The target is a DUF7683 domain-containing protein from Pseudomonas: MKHYITGYNIGEDAQVFKVRLPLQLAELREIMQWPDDSYCVYDNELDDNQARKIGKLSGIELPDKLDFFLTTESD

The starting design is an 86-residue minibinder: QSIYELFLKSESLSMRKLKSRIPKAVLNGKYSEEFIDEIGEEVMEAFKKNAKFESDSKTKELIKNITKEEAIEAVLEMIEELKKLQ

In silico complex, binder last:
């Protein structure tokens, strides 16, 4: 499985940001507070705190003023 | 290609926000007939809004002409799949 953070300008339907995360599912589950690993296969909108934690753990600088989602793609 | 499959793979902001609400509602047991009706209407509107950006003519006609009932069926299908995970 491949995990991504995706971003959209507020009020715009076109995705403008997509970066692959070097995080494992266990790290994401802790940040997202999922009751089960299977929640990763659905769309997960990130709040500001979750986005900051992901950016910090990944070493990724996140642009300001975007709506962020955690997405997962199967191989 | 079904409405449900298009719903699952949609990458627009409006659709992703709608899709992110359904797993939370199922997890918390907070999905009534009113919730399903509201989400279904919003999904229908999101598909119609996005139809102008669709390049495939068959897909464009399908989502441009989507009914509320078809949108609700897609929402219910996602709910049923999520319930299998609990």
């Amino acid at each position: 499985m491949k995990h991504y953070i995706t971003g959209y300008n507020i009020g715009e339907d076109a995705q403008v940001f997509k970066v692959r995360l070097p995080l494992q599912l266990a790290e994401l589950r802790e940040i997202m507070q999922w009751p089960d690993d299977s929640y990763c296969v659905y769309d997960n909108e990130l709040d500001d705190n979750q986005a900051r934690k992901i950016g910090k753990l990944s070493g990724i600088e996140l642009p300001d003023k975007l709506d962020f989602f955690l997405t997962t793609e199967s191989d | 290609q079904s409405i449900y499959e298009l719903f699952l793979k949609s990458e627009s902001l409006s659709m992703r926000k709608l899709k992110s609400r359904i797993p939370k509602a199922v997890l918390n047991g907070k999905y009534s007939e009113e919730f399903i009706d509201e989400i279904g209407e919003e999904v229908m509107e999101a598909f119609k809004k996005n139809a102008k950006f669709e390049s495939d003519s068959k897909t464009k006609e399908l989502i441009k002409n989507i009914t509320k009932e078809e949108a609700i069926e897609a929402v219910l299908e996602m709910i049923e799949e999520l319930k299998k995970l609990q």

The site on the target combines strand residues Y8, D67 and F69, acidic loop residues D13, D43 and E45, and a patch formed by P35, S38, Y39 and Y42. The binder lays its second helix across this surface, and its fifth helix reaches the patch. All structures and binding effects here are predicted by computation, with no experimental measurement. Each trial is compared with the template, the best design up to that point.

The first trial changes R to Y at position 16, where the arginine forms a salt bridge with target D43, hydrogen-bonds to Y8 and lies against F69. The replacement is expected to hurt. The variant has no reliable binding pose, probably because tyrosine cannot reproduce arginine's combination of reach and positive charge.

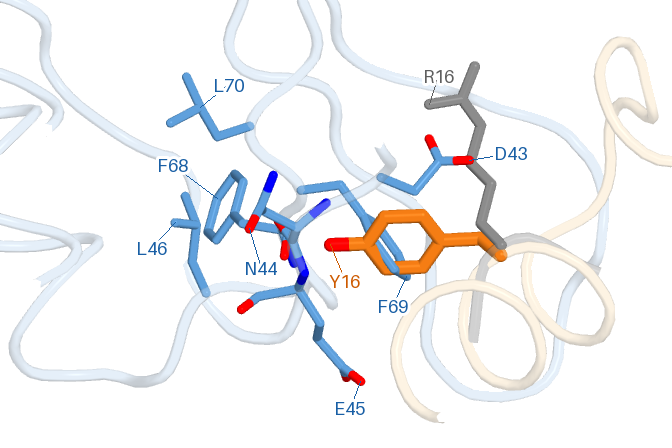
R to Y at position 16, overlaid on the template's pose near target D43, E45 and F69, with the old side chain gray, the new one orange and the target blue. These views use one predicted model apiece and draw its polar contacts as dashes; the discussion ignores those that don't recur across predictions.

In the fifth helix, the next trial changes L to M at position 85, which rests against target S38. This is predicted to be harmless. Methionine also reaches target Y39 and Y42, but the wider contact brings no clear gain, and the template stays.

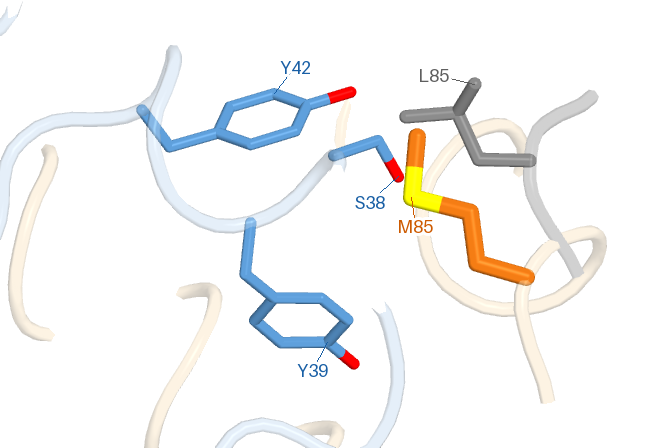
L to M at position 85, beside target S38, Y39 and Y42.

The third trial combines E to R at position 11 with P to R at position 23. The glutamate hydrogen-bonds to target Y8 through a backbone group, and the proline sits against Y39 and Y42. The pair is predicted to be neutral and is not kept. Binder R11 finds no lasting partner, while R23 leaves target Y39, keeps Y42 and bonds to the backbone of D43. Gains and losses may cancel.

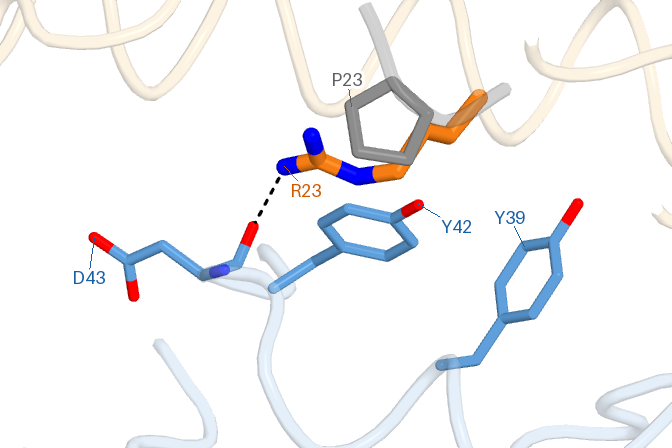
P to R at position 23, with target Y39, Y42 and D43.

Next come P to L at position 23 and L to N at position 85, where the old residues touch the two target tyrosines and S38, respectively. Together they are expected to help greatly, and both enter the template. Binder L23 covers the same tyrosines, N85 touches target Y39 and hydrogen-bonds to Y42, and binder S20 gains a bond to the backbone of target E45. Leucine may steady the helix by restoring the backbone NH that proline lacks, though neither replacement is tested alone.

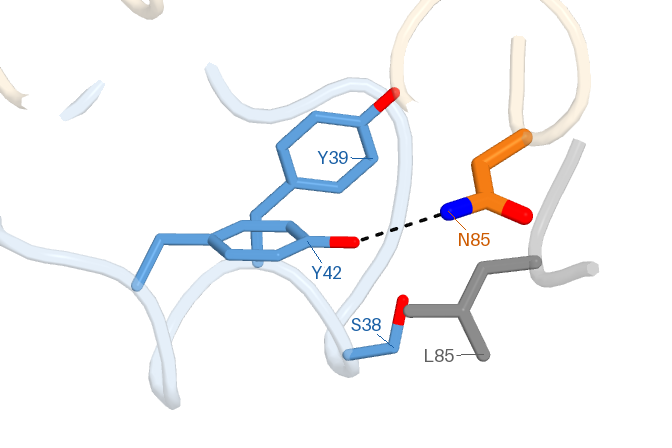
L to N at position 85, near target S38, Y39 and Y42.

The fifth trial pairs L to F at position 13 with L to M at position 27. The first leucine lies against target Y8, D13 and F69, the second against P35 and Y39. The combination is predicted to be very harmful. Methionine keeps the same partners, while phenylalanine spreads to target E12 and D67, and binder K17 no longer lies against E45 and D67. The ring may crowd that lysine, but the pairing leaves the cause uncertain.

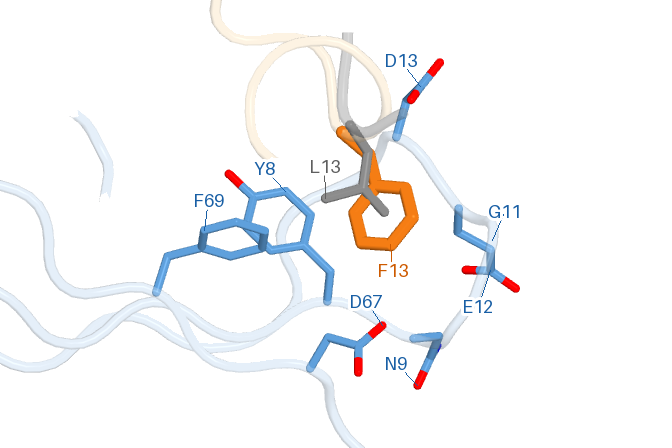
L to F at position 13, among target Y8, E12, D13, D67 and F69.

Binder K17 forms salt bridges with target E45 and D67, and the following trial changes K to I at position 17. This is expected to hurt badly. No dependable pose emerges, likely because a short, nonpolar side chain leaves both carboxylates without their positive partner.

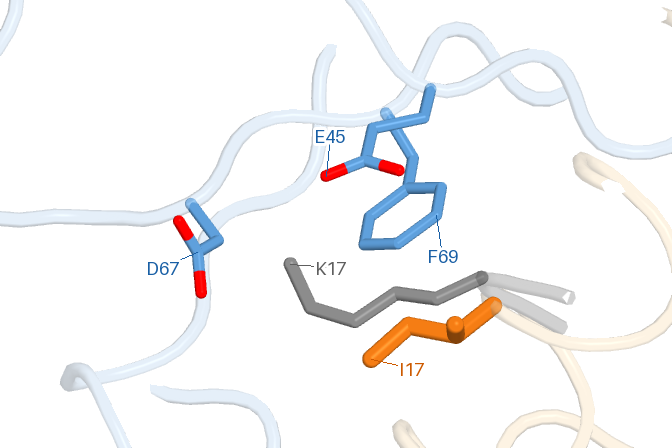
K to I at position 17, with target E45, D67 and F69.

Another trial makes S to Y at position 14 and R to Y at position 16. The serine only grazes target D13, while the arginine engages Y8, D43 and F69. The result is predicted to be strongly harmful, and the binder's placement becomes uncertain. Losing the arginine is unfavorable by itself in the first trial, so the share due to position 14 is unknown.

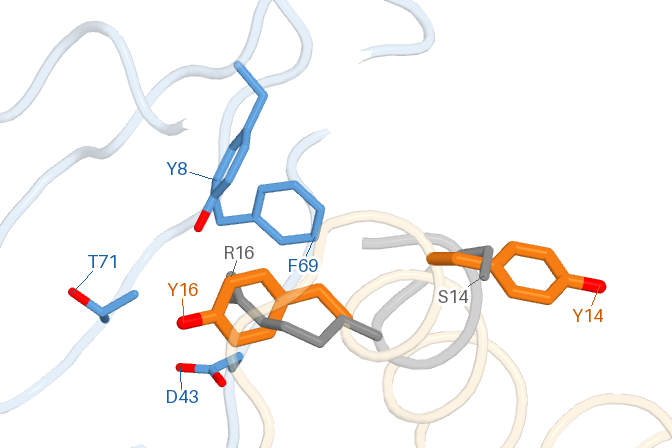
S to Y at position 14 and R to Y at position 16, near target Y8, D43, F69 and T71.

Binder S20 and K24 both hydrogen-bond to the backbone of target E45. The eighth trial changes S to H at position 20 and K to Y at position 24. These replacements are expected to hurt severely. With no trustworthy pose to inspect, one can only suggest that rings fit poorly so close to the target's main chain.

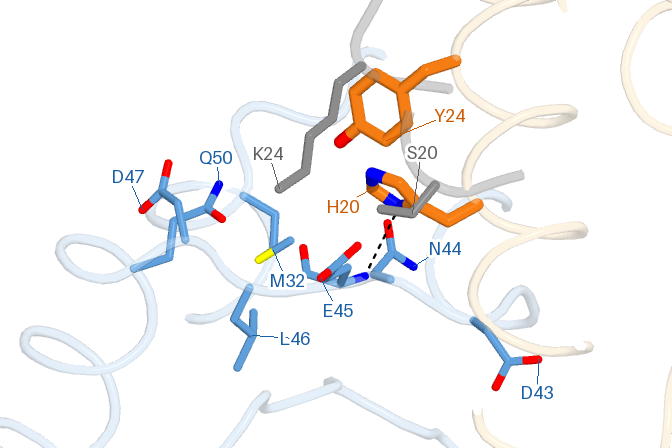
S to H at position 20 and K to Y at position 24, along target D43, N44 and E45.

The ninth trial joins K to L at position 19 with L to N at position 82. The lysine pairs with target D43, and the leucine rests on Y42. The outcome is predicted to be very harmful. The complex has no well-defined arrangement, which could reflect the lost charge, the weaker nonpolar cover for the tyrosine, or both.

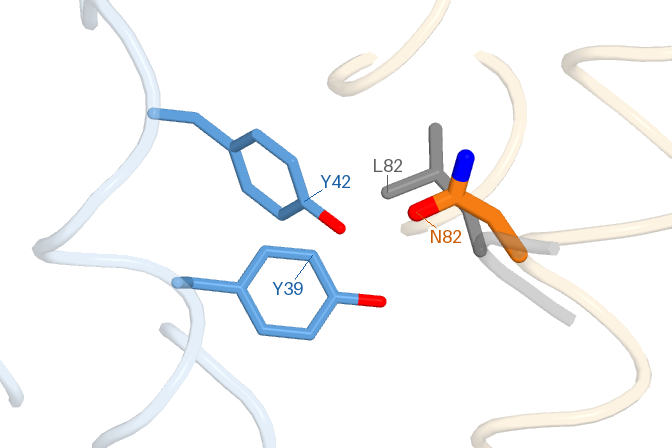
L to N at position 82, beside target Y39 and Y42.

The same partner of target D43 then changes alone, K to R at position 19. This is predicted to be harmless, and the template retains lysine. Arginine preserves the salt bridge, suggesting that either positive side chain serves.

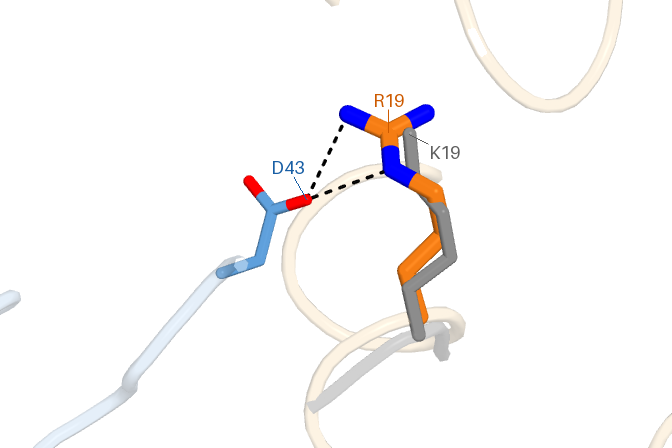
K to R at position 19, facing target D43.

The next trial takes K to L at position 19 with L to M at position 82, again altering the partners of target D43 and Y42. It is expected to hurt greatly. Methionine keeps target Y42 and adds a backbone hydrogen bond with Y39, but binder L19 only brushes D43. The missing salt bridge, common to both trials with L19, is the likelier cause.

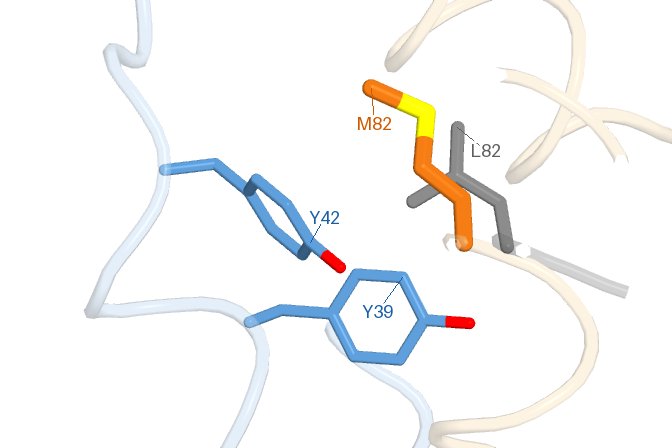
L to M at position 82, with target Y39 and Y42.

The twelfth trial combines K to E at position 17 with N to H at position 85. The lysine bridges target E45 and D67, while the asparagine touches Y39 and bonds to Y42. The pair is predicted to be highly harmful. Binder E17 now places negative charge beside both acids, and H85 trades the bond to target Y42 for contact with D36 and S38. Repulsion is a plausible explanation, although histidine may contribute.

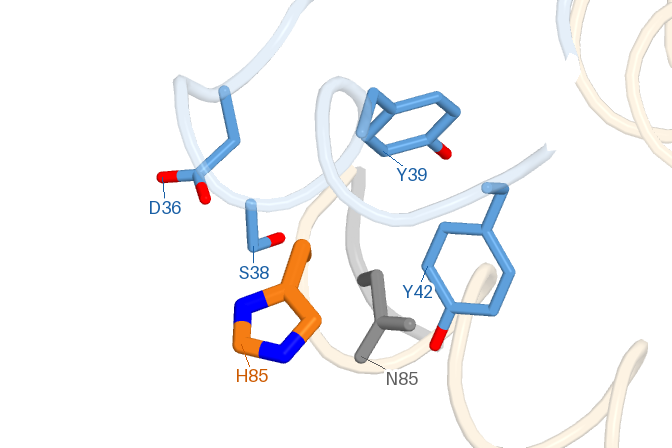
N to H at position 85, near target D36, S38, Y39 and Y42.

Then come L to M at position 13, which contacts target Y8, D13 and F69, and K to L at position 17, the partner of E45 and D67. These are expected to hurt considerably. Methionine retains the old contacts and reaches target D67, while binder L17 touches only F69. Nonpolar contact apparently cannot make up for the salt bridges, in keeping with the other replacements of this lysine.

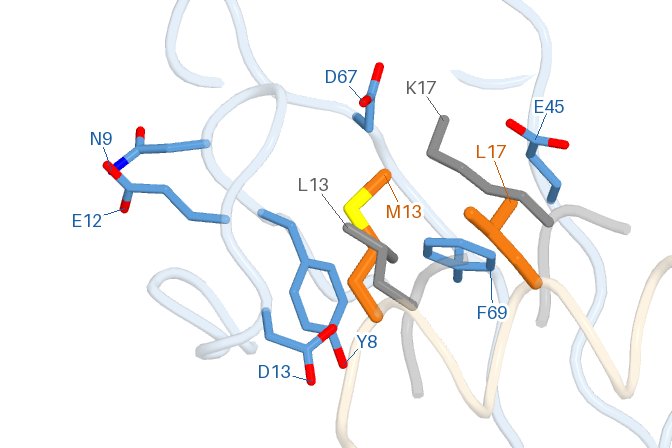
L to M at position 13 and K to L at position 17, among target Y8, D13, E45, D67 and F69.

In the loop before the second helix, the following trial changes S to T at position 12, which scarcely meets target D13. The replacement is predicted to be harmful. Threonine sits more fully against that aspartate and neighboring binder residues gain contacts, so the contacts do not explain the loss.

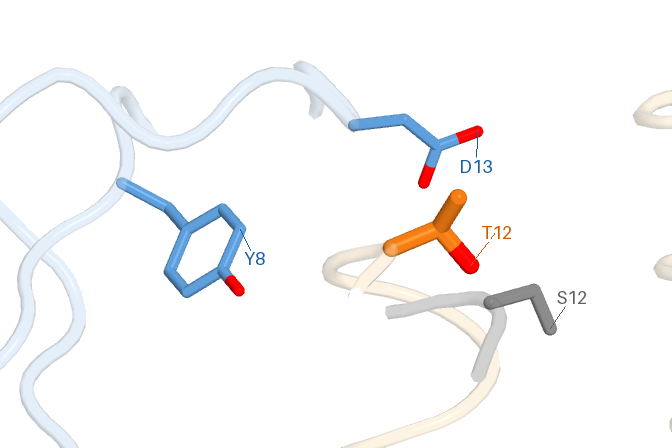
S to T at position 12, beside target Y8 and D13.

The fifteenth trial makes L to E at position 27 and L to I at position 82. The former leucine lies on target P35 and Y39, the latter on Y42. The pair is expected to help, and both replacements join the template. Glutamate keeps the same partners, and isoleucine touches both tyrosines, though binder N85 loses its bond to target Y42. Better cover of the rings may be responsible, but neither replacement can be credited separately.

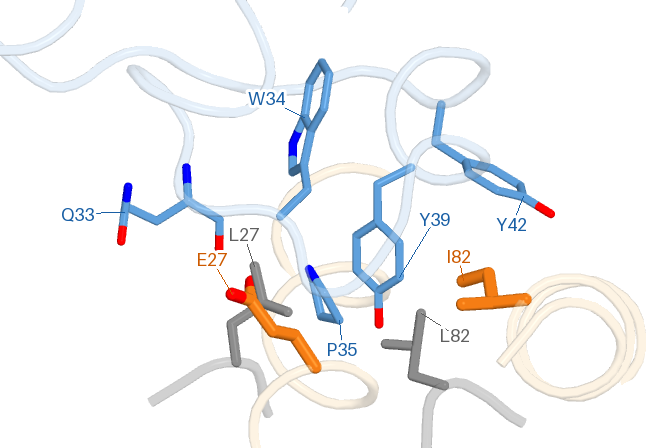
L to E at position 27 and L to I at position 82, around target P35, Y39 and Y42.

Next is L to G at position 13, where leucine now touches target Y8, G11, E12, D13 and F69 and makes backbone hydrogen bonds with D13. This is predicted to be helpful, and glycine is carried forward. The side-chain contacts vanish but the bonds remain, while binder R16 reaches target T71 and S20 reaches N44. Removing bulk may let the helix settle more comfortably, consistent with the poor showing of variants carrying F or M here.

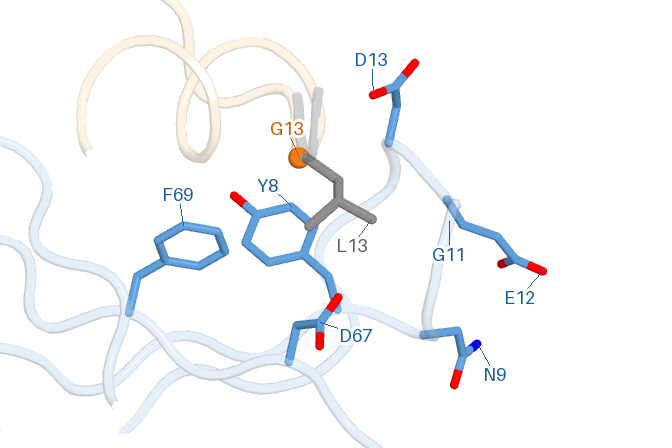
L to G at position 13, near target Y8, D13 and F69.

The seventeenth trial changes Q to E at position 86, the binder's terminal residue, which hydrogen-bonds to target Y39. The replacement is predicted to be neutral and is not adopted. Glutamate keeps the bond and lies against the tyrosine, whose hydroxyl can presumably pair with either side chain.

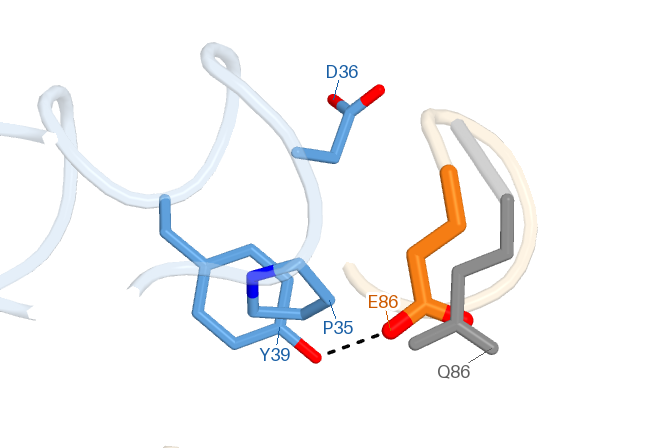
Q to E at position 86, with target P35, D36 and Y39.

The best design overall carries G13, L23, E27, I82 and N85, and is predicted to bind far better than the starting design: QSIYELFLKSESGSMRKLKSRILKAVENGKYSEEFIDEIGEEVMEAFKKNAKFESDSKTKELIKNITKEEAIEAVLEMIEEIKKNQ

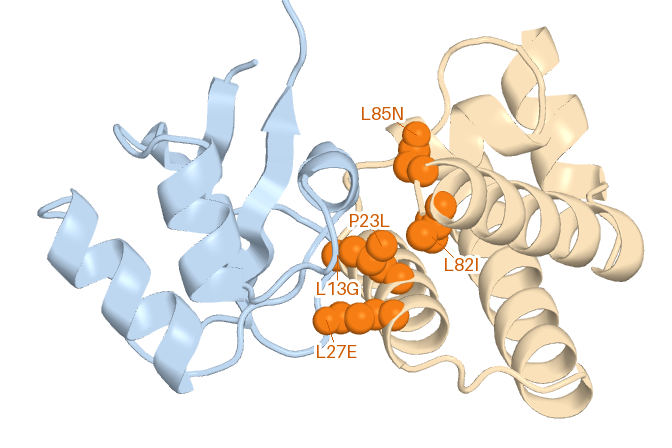
The final complex, with the target pale blue, the binder pale orange and the side chains that differ from the start as orange spheres.

For this target, the predictions favor positive side chains along the binder's second helix: arginine at 16 for target Y8, D43 and F69, lysine at 17 for E45 and D67, and lysine or arginine at 19 for D43. They favor small residues near the target's loops, with glycine at 13 bonding through its backbone and serine retained at 12 and 20. Over target Y39 and Y42, they favor nonpolar leucine at 23 and isoleucine at 82, accompanied by polar E27 and N85, although the evidence for these comes from paired replacements. They argue against removing or reversing the positive charges and, less directly, against aromatic bulk at 13, 20 or 24. Added contact alone is no dependable guide to stronger predicted binding.